Target, a zinc finger CHC2-type domain-containing protein from Gemmatimonadota (possibly just one domain of it): MIPDDVVDQVAHAADIVAIIGEHVRLKKTGSVYRGPCPFHQGTNANFSVVPGGGYTCFVCGEKGSVFTFVQKRLGLTFVEAVKYVGEKSGIEVVEVQRKREGPDPREPL

Starting binder, a nanobody: QVQLQESGGGLEQPGGSLRLSCATSGVTSGIWMIGWYRQAPGKQRELVATFLGEDVIYYADFVEGRFTISRDNAKNTVYLQMNGLRPEDTAVYYCHADRISPVRLIQEEYWGQGTQVTVSS

The site spans the target's strands around Val32, Val50 and Lys63, loops carrying Ser31 and Phe58, and a helix bearing Asp8 and Ala11. Initially the binder's Met33, Leu47, Thr50, Leu52 and Tyr58 gather around the target's Phe58, while its CDR3 loop runs from the target's Lys63 to the helix. Residues are numbered sequentially along each chain, not by an antibody scheme.

All structures and changes in binding described here are predictions, and none has been measured. Each step makes one or more swaps in the baseline, the best binder so far, and is judged against it.

What does V56F, in CDR2, do? Computed binding stays about the same. The binder's valine touched the target's Val32, and phenylalanine also reaches Thr29, Arg34 and Phe58. The ring seems to have room, but its wider contact brings no evident benefit, so valine stays.

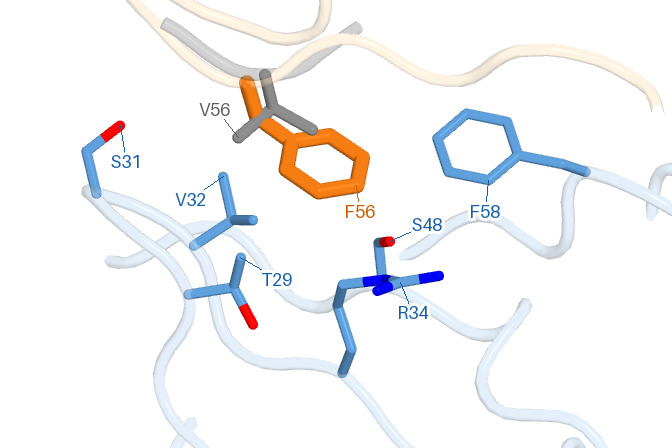
V56F beside the target's Thr29, Val32, Arg34 and Phe58, with the old side chain gray, the new one orange and target residues blue. Only one of the repeated predictions is pictured each time, with dashes for its possible hydrogen bonds; the text follows the consensus of the predictions, so the two can differ.

How do L52P and Y58K in CDR2 fare together with I100L in CDR3? The variant ranks far lower and is dropped. The binder's Leu52 lay against the target's Val32, Val50 and Phe58, its Tyr58 against Phe58, and its Ile100 against Val50, Gly53 and Gly54. The variant cannot be placed reliably. Proline may distort CDR2, and lysine may be repelled by the target's Arg34, but neither is tested alone.

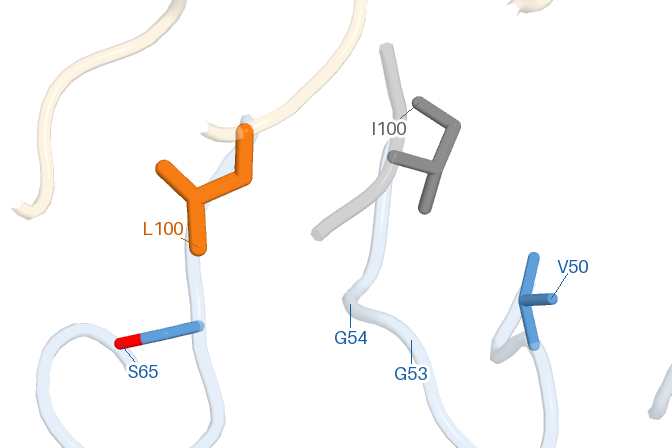
I100L near the target's Val50, Gly53 and Gly54, with the variant laid onto the earlier pose.

What follows from Y58L with P102I? Predicted affinity decreases sharply, and the pair is rejected. The binder gives up a ring that met the target's Phe58 and a CDR3 proline that met Ala11, His12 and Gly53. Losing aromatic contact or loop stiffness could matter, but with no dependable model of the complex the cause stays open.

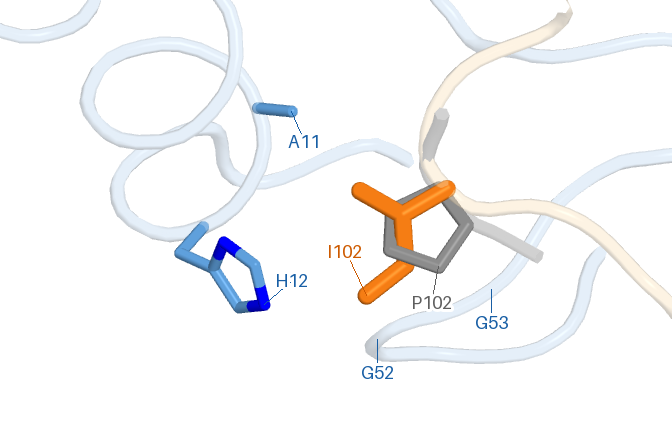
P102I by the target's Ala11, His12 and Gly53.

What about V56T, Y58L and I100E together? Computed binding goes down a long way, and none is kept. The binder's Thr56 adds a hydrogen bond to the target's Ser31, and its Leu58 still meets Phe58. Its Glu100, however, only grazes the target's Gly52 and Gly53, and the binder resettles with its Trp32 over the Val50 patch that isoleucine covered. A charge may suit this largely nonpolar surface poorly, though the other swaps could contribute.

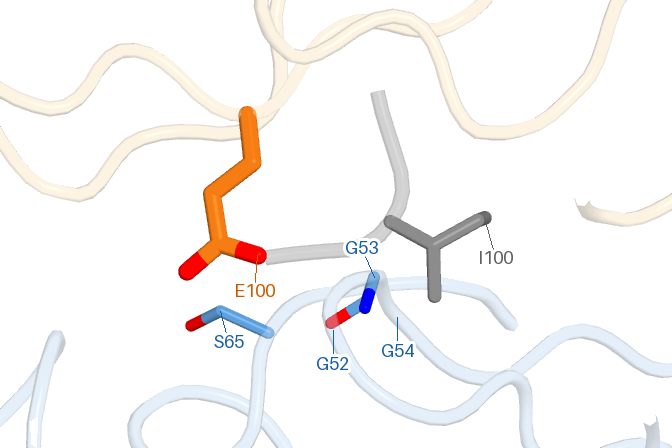
I100E near the target's Gly52, Gly53 and Gly54, with the old binder laid onto the new pose.

Where do M33V, L52Y and I100Y lead? Predicted affinity is much lower, so the baseline stands. The binder's Met33, in CDR1, and Leu52 both touched the target's Phe58, and its Ile100 lay by Val50. No trustworthy arrangement emerges for the variant. Shortening one side chain while enlarging two may spoil a close fit.

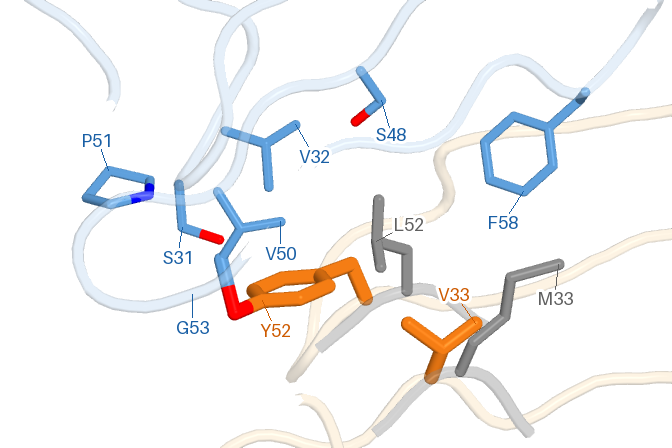
L52Y and M33V near the target's Val32, Val50 and Phe58.

What is the effect of D98E, in CDR3? Predicted affinity increases, and this becomes the baseline. Glutamate keeps aspartate's salt bridge to the target's Lys63 and, being a carbon longer, also rests against that lysine. The binder moves as well: its Trp32 covers the target's Val50, Gly53 and Gly54, while its Ile31 and Ile100 leave Val50 and its Leu52 leaves Val32. The gain may owe as much to this reseating as to the longer acid.

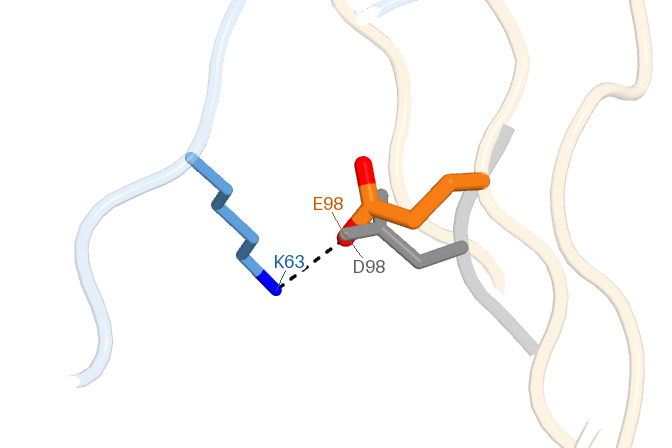
D98E with the target's Lys63.

How does V56T do alone? The ranking is essentially unchanged, and valine remains. Threonine keeps contact with the target's Val32, leaves Gly30 and hydrogen bonds to Ser31, while the binder's Asp55 loses its bond to the Ser31 backbone. One polar contact appears to be traded for another.

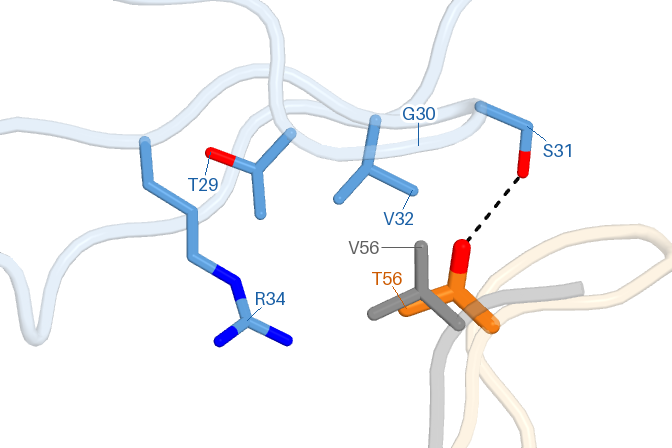
V56T beside the target's Gly30, Ser31 and Val32.

What happens with R104P, L105V and E109D, all in CDR3? Computed binding goes down, and they are set aside. In this baseline the binder's Arg104 forms a salt bridge with the target's Asp4 and a backbone hydrogen bond with Asp8. Proline does neither, though it nestles against Val7, Phe67 and Phe78. The shorter Val105 falls away from the target's Ala11 and Phe67, and Asp109 from Lys63. The binder also slides, taking its Trp32 off the target's Val50. Any of these losses could contribute.

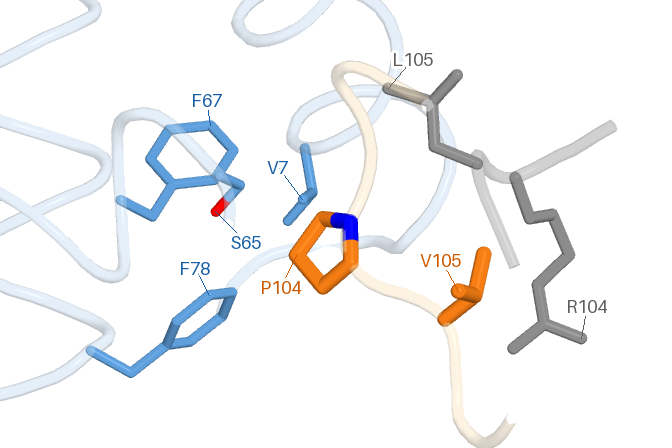
R104P and L105V near the target's Val7, Phe67 and Phe78, with the old binder laid onto the new pose.

What do W32S and I100T bring? The design ranks far lower, and both are discarded. The binder's Trp32, in CDR1, spread across the target's Val50 and Gly53 through Thr56, whereas serine reaches only Val50. Its Thr100 retains the target's Gly53 but loses Ser65. Glycines leave backbone exposed for a flat ring to cover, so losing tryptophan is a plausible cause, although it is not isolated.

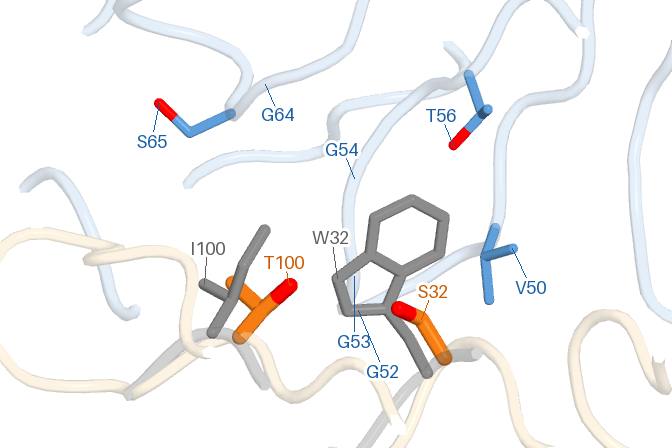
W32S and I100T by the target's Val50, Gly53, Gly54 and Thr56.

How does Y58D fare alongside V103Y? Predicted affinity is higher, and both swaps enter the baseline. The binder's Asp58 still touches the target's Phe58 and adds a salt bridge with Arg34, a pairing unavailable to tyrosine, leucine or lysine. In CDR3, Val103 brushed the target's Asp8, and tyrosine brushes Asp4 too. The charge pair is the more visible explanation, but the credit cannot be divided.

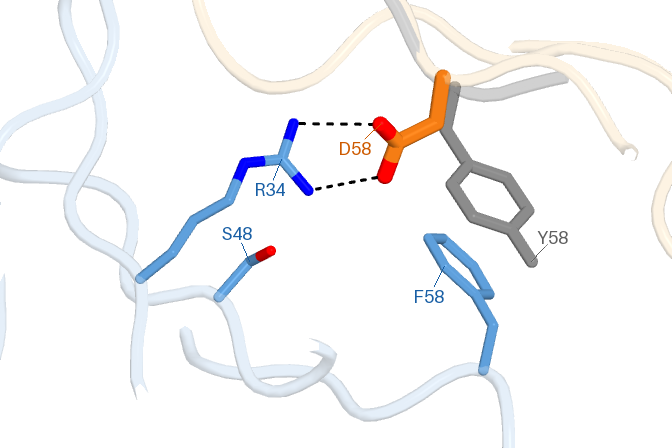
Y58D with the target's Arg34, Ser48 and Phe58.

What does D55Y do in CDR2? Computed binding goes down steeply, so aspartate stays. It hydrogen bonded to the target's Ser31, backbone included, whereas tyrosine merely leans on that residue. Farther off, the binder's Arg104 loses the target's Val7 and its Gln107 loses Gly64. The cost may therefore involve CDR3 as well as the missing bonds.

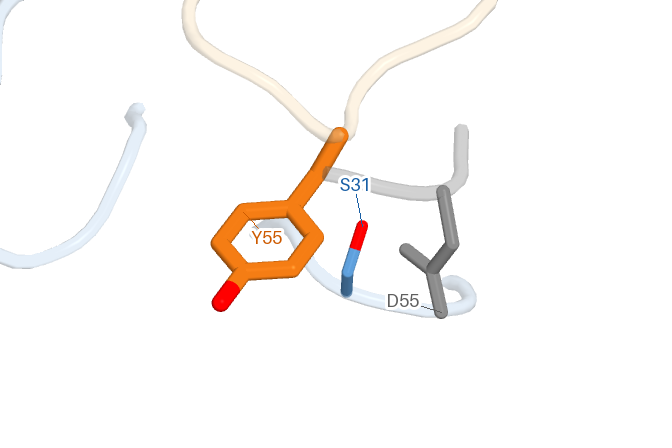
D55Y beside the target's Ser31.

What comes of E98D, L105G and Q107L in CDR3? This variant ranks higher and takes over as the baseline. The binder's restored Asp98 keeps both the salt bridge and the close contact with the target's Lys63. Its Gly105 only skims the target's Ala11 and Phe67, which leucine pressed against. Its Leu107 gives up glutamine's hydrogen bond to the target's Thr68 but lies along Lys63 and Gly64. Hydrogen bonds also appear from the binder's His96 to the target's Lys63, and from its Glu54 to Ser31 through backbone. Leucine may suit lysine's hydrocarbon stem, and glycine may let the loop settle, but neither is tested separately.

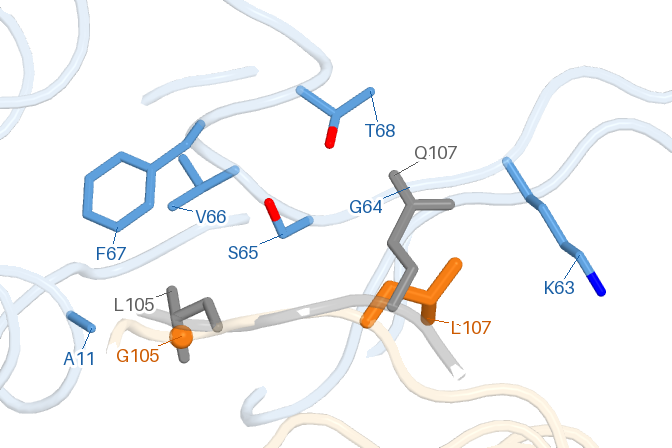
Q107L and L105G near the target's Lys63, Gly64, Phe67 and Thr68.

What about Y103F, R104N and G105S? Predicted affinity decreases, and the baseline holds. By now the binder's Tyr103 hydrogen bonds to the target's Asp4, which phenylalanine cannot do without a hydroxyl. Its Asn104 only brushes the target's Val7, losing arginine's links to Asp4, Asp8 and Phe78. Its Ser105 does meet the target's Phe67, but that apparently fails to make up for the weaker hold on the acidic helix.

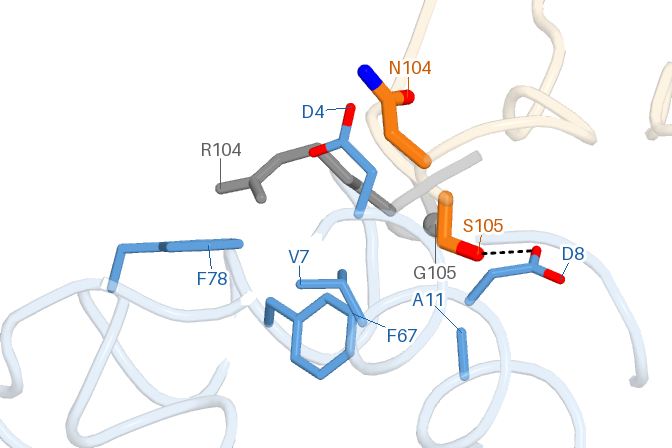
R104N and G105S by the target's Asp4, Val7, Asp8 and Phe67.

What does D55Y do in this baseline? Computed binding is about level, and the swap is not adopted. The hydrogen bonds to the target's Ser31 vanish again, along with the one from the binder's Glu54, and tyrosine makes only glancing contact. Those bonds alone therefore cannot explain the earlier drop. No CDR3 losses appear this time, suggesting that the cost depends on the rest of the binder.

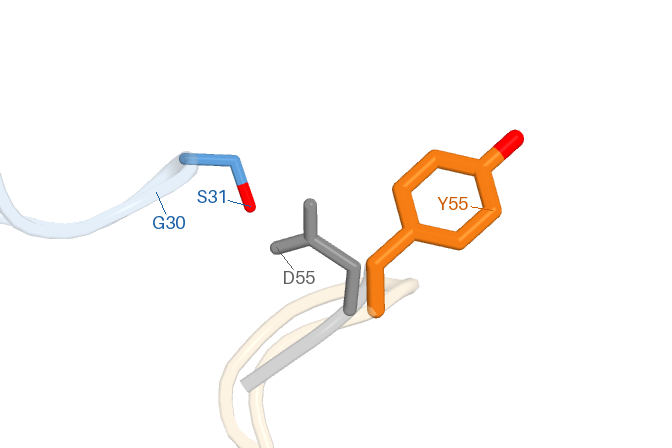
D55Y near the target's Gly30 and Ser31.

How do Y103T and R104S fare? Predicted affinity is lower, and neither is retained. The binder's short Thr103 and Ser104 make only faint contacts around the target's Val7 and Asp8, and both links to Asp4 disappear. This again suggests that the helix favors long side chains able to reach that acid, though the two positions change together.

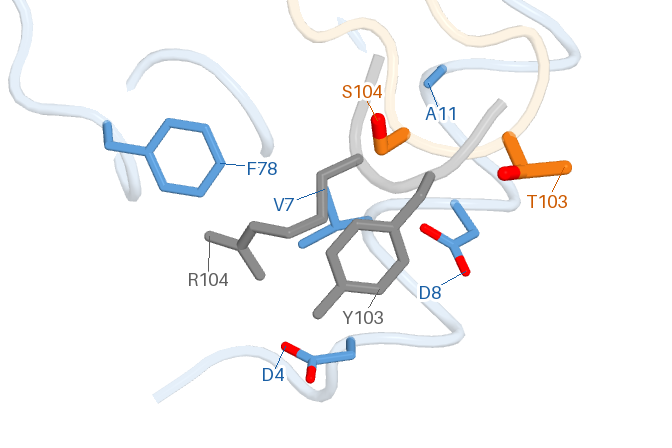
R104S and Y103T near the target's Asp4, Val7, Asp8 and Phe78.

What follows from I57W in CDR2 with D98G and L107H? The variant ranks much lower and is dropped. The binder's Ile57 only grazed the target's Arg34, and tryptophan only grazes Val32. Its Gly98 and His107 hold no lasting contact with the target, and the binder sits in a different position. Removing both the acid and the leucine from the target's Lys63 is a likely contributor.

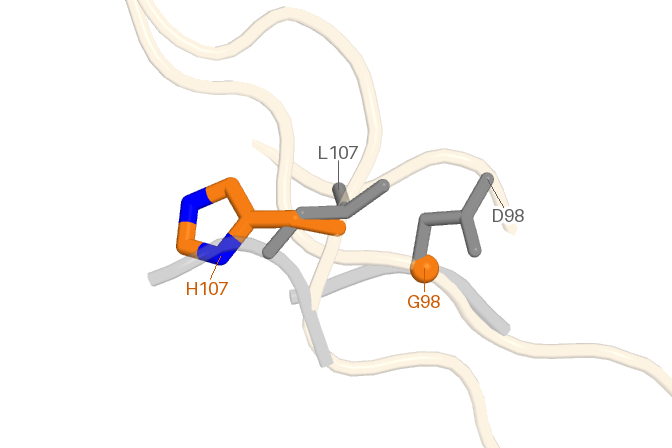
L107H and D98G, with the old binder laid onto the new pose and no target residue near enough to draw.

What happens when G53Y, in CDR2, accompanies L107Q? Computed binding goes down heavily, so both are rejected. The binder's Gly53 sat lightly by the target's Ser31, Val32 and Val50. Tyrosine occupies the target's Val50, Gly52 and Gly53, while the binder moves and its Trp32 leaves that patch, as if crowded out. Its Gln107 also lets go of the target's Lys63 and Gly64, so the blame may be shared.

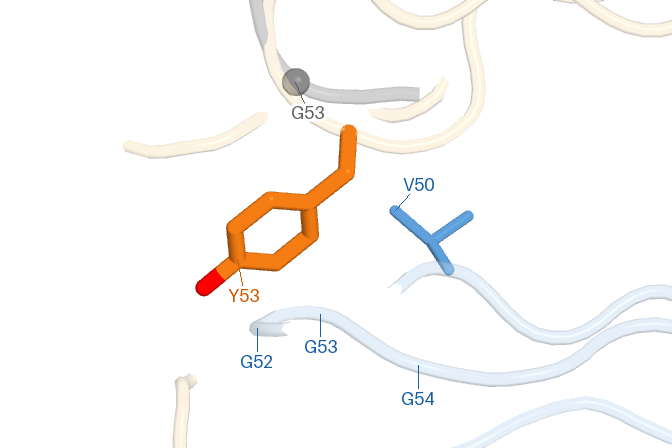
G53Y by the target's Val50, Gly52 and Gly53, with the old binder laid onto the new pose.

What is the effect of G105P? Predicted affinity decreases greatly, and glycine stays. It lay lightly near the target's Ala11, Ser65 and Phe67, whereas proline just brushes Thr68. The binder's neighboring Arg104 loses its contact with the target's Val7 and its backbone hydrogen bond to Asp8. Since leucine here allowed both, the trouble is probably proline's constrained backbone more than its size.

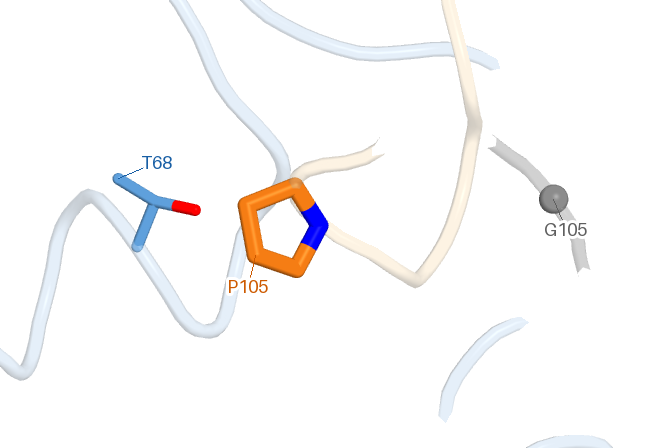
G105P near the target's Thr68, with the old binder laid onto the new pose.

What does D98Y do? It ranks far lower and is not kept. Tyrosine still touches the target's Lys63 and hydrogen bonds to Thr56, but it cannot form the salt bridge. The binder's Trp32 also comes off the target's Val50, Gly53 and Gly54. With aspartate and glutamate both accepted, this position appears to need a negative charge, and perhaps less bulk.

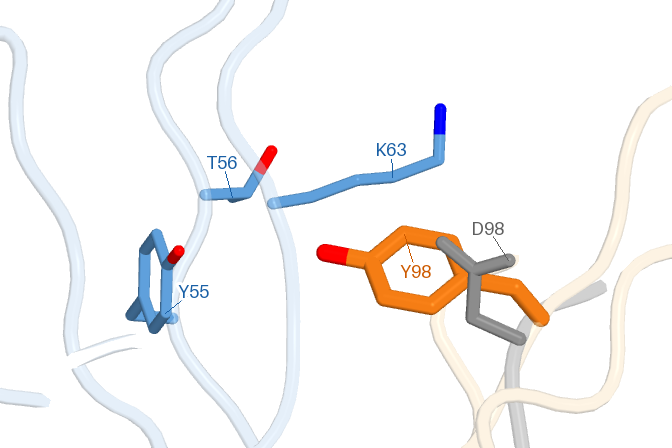
D98Y with the target's Tyr55, Thr56 and Lys63.

The best design overall comes from the step combining E98D, L105G and Q107L. It differs from the start by Y58D, V103Y, L105G and Q107L, its predicted affinity is far higher, and its interface is modelled with confidence.

Final binder: QVQLQESGGGLEQPGGSLRLSCATSGVTSGIWMIGWYRQAPGKQRELVATFLGEDVIDYADFVEGRFTISRDNAKNTVYLQMNGLRPEDTAVYYCHADRISPYRGILEEYWGQGTQVTVSS

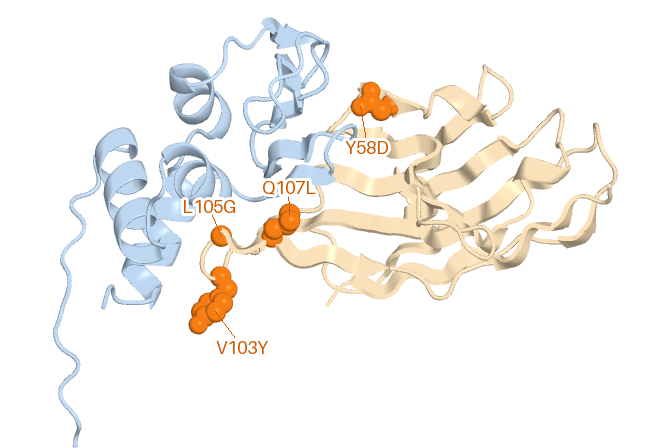
The whole final complex, with the target pale blue, the binder pale orange and side chains that differ from the start as orange spheres.

For the target's Lys63, the predictions favor an acid at binder position 98, supported by Glu109, His96 and a nonpolar Leu107. For the flat patch at the target's Val50, Gly53 and Gly54, they favor the binder's broad Trp32, with Ile100 nearby and Gly53 left small. The target's Phe58 is cradled by the binder's Met33, Leu47, Thr50 and Leu52, with Asp58 alongside pairing with the target's Arg34. At the helix, they favor the binder's Tyr103 and Arg104 reaching the target's Asp4, followed by a flexible Gly105. Many of these preferences rest on grouped swaps and remain inferences.

Binder position 56 is tolerant, and the value of the binder's Asp55 bonding to the target's Ser31 depends on context. The predictions argue against removing the charge at 98, putting proline at 105, shortening the side chains that reach the target's Asp4, and adding bulk that may displace the binder's Trp32.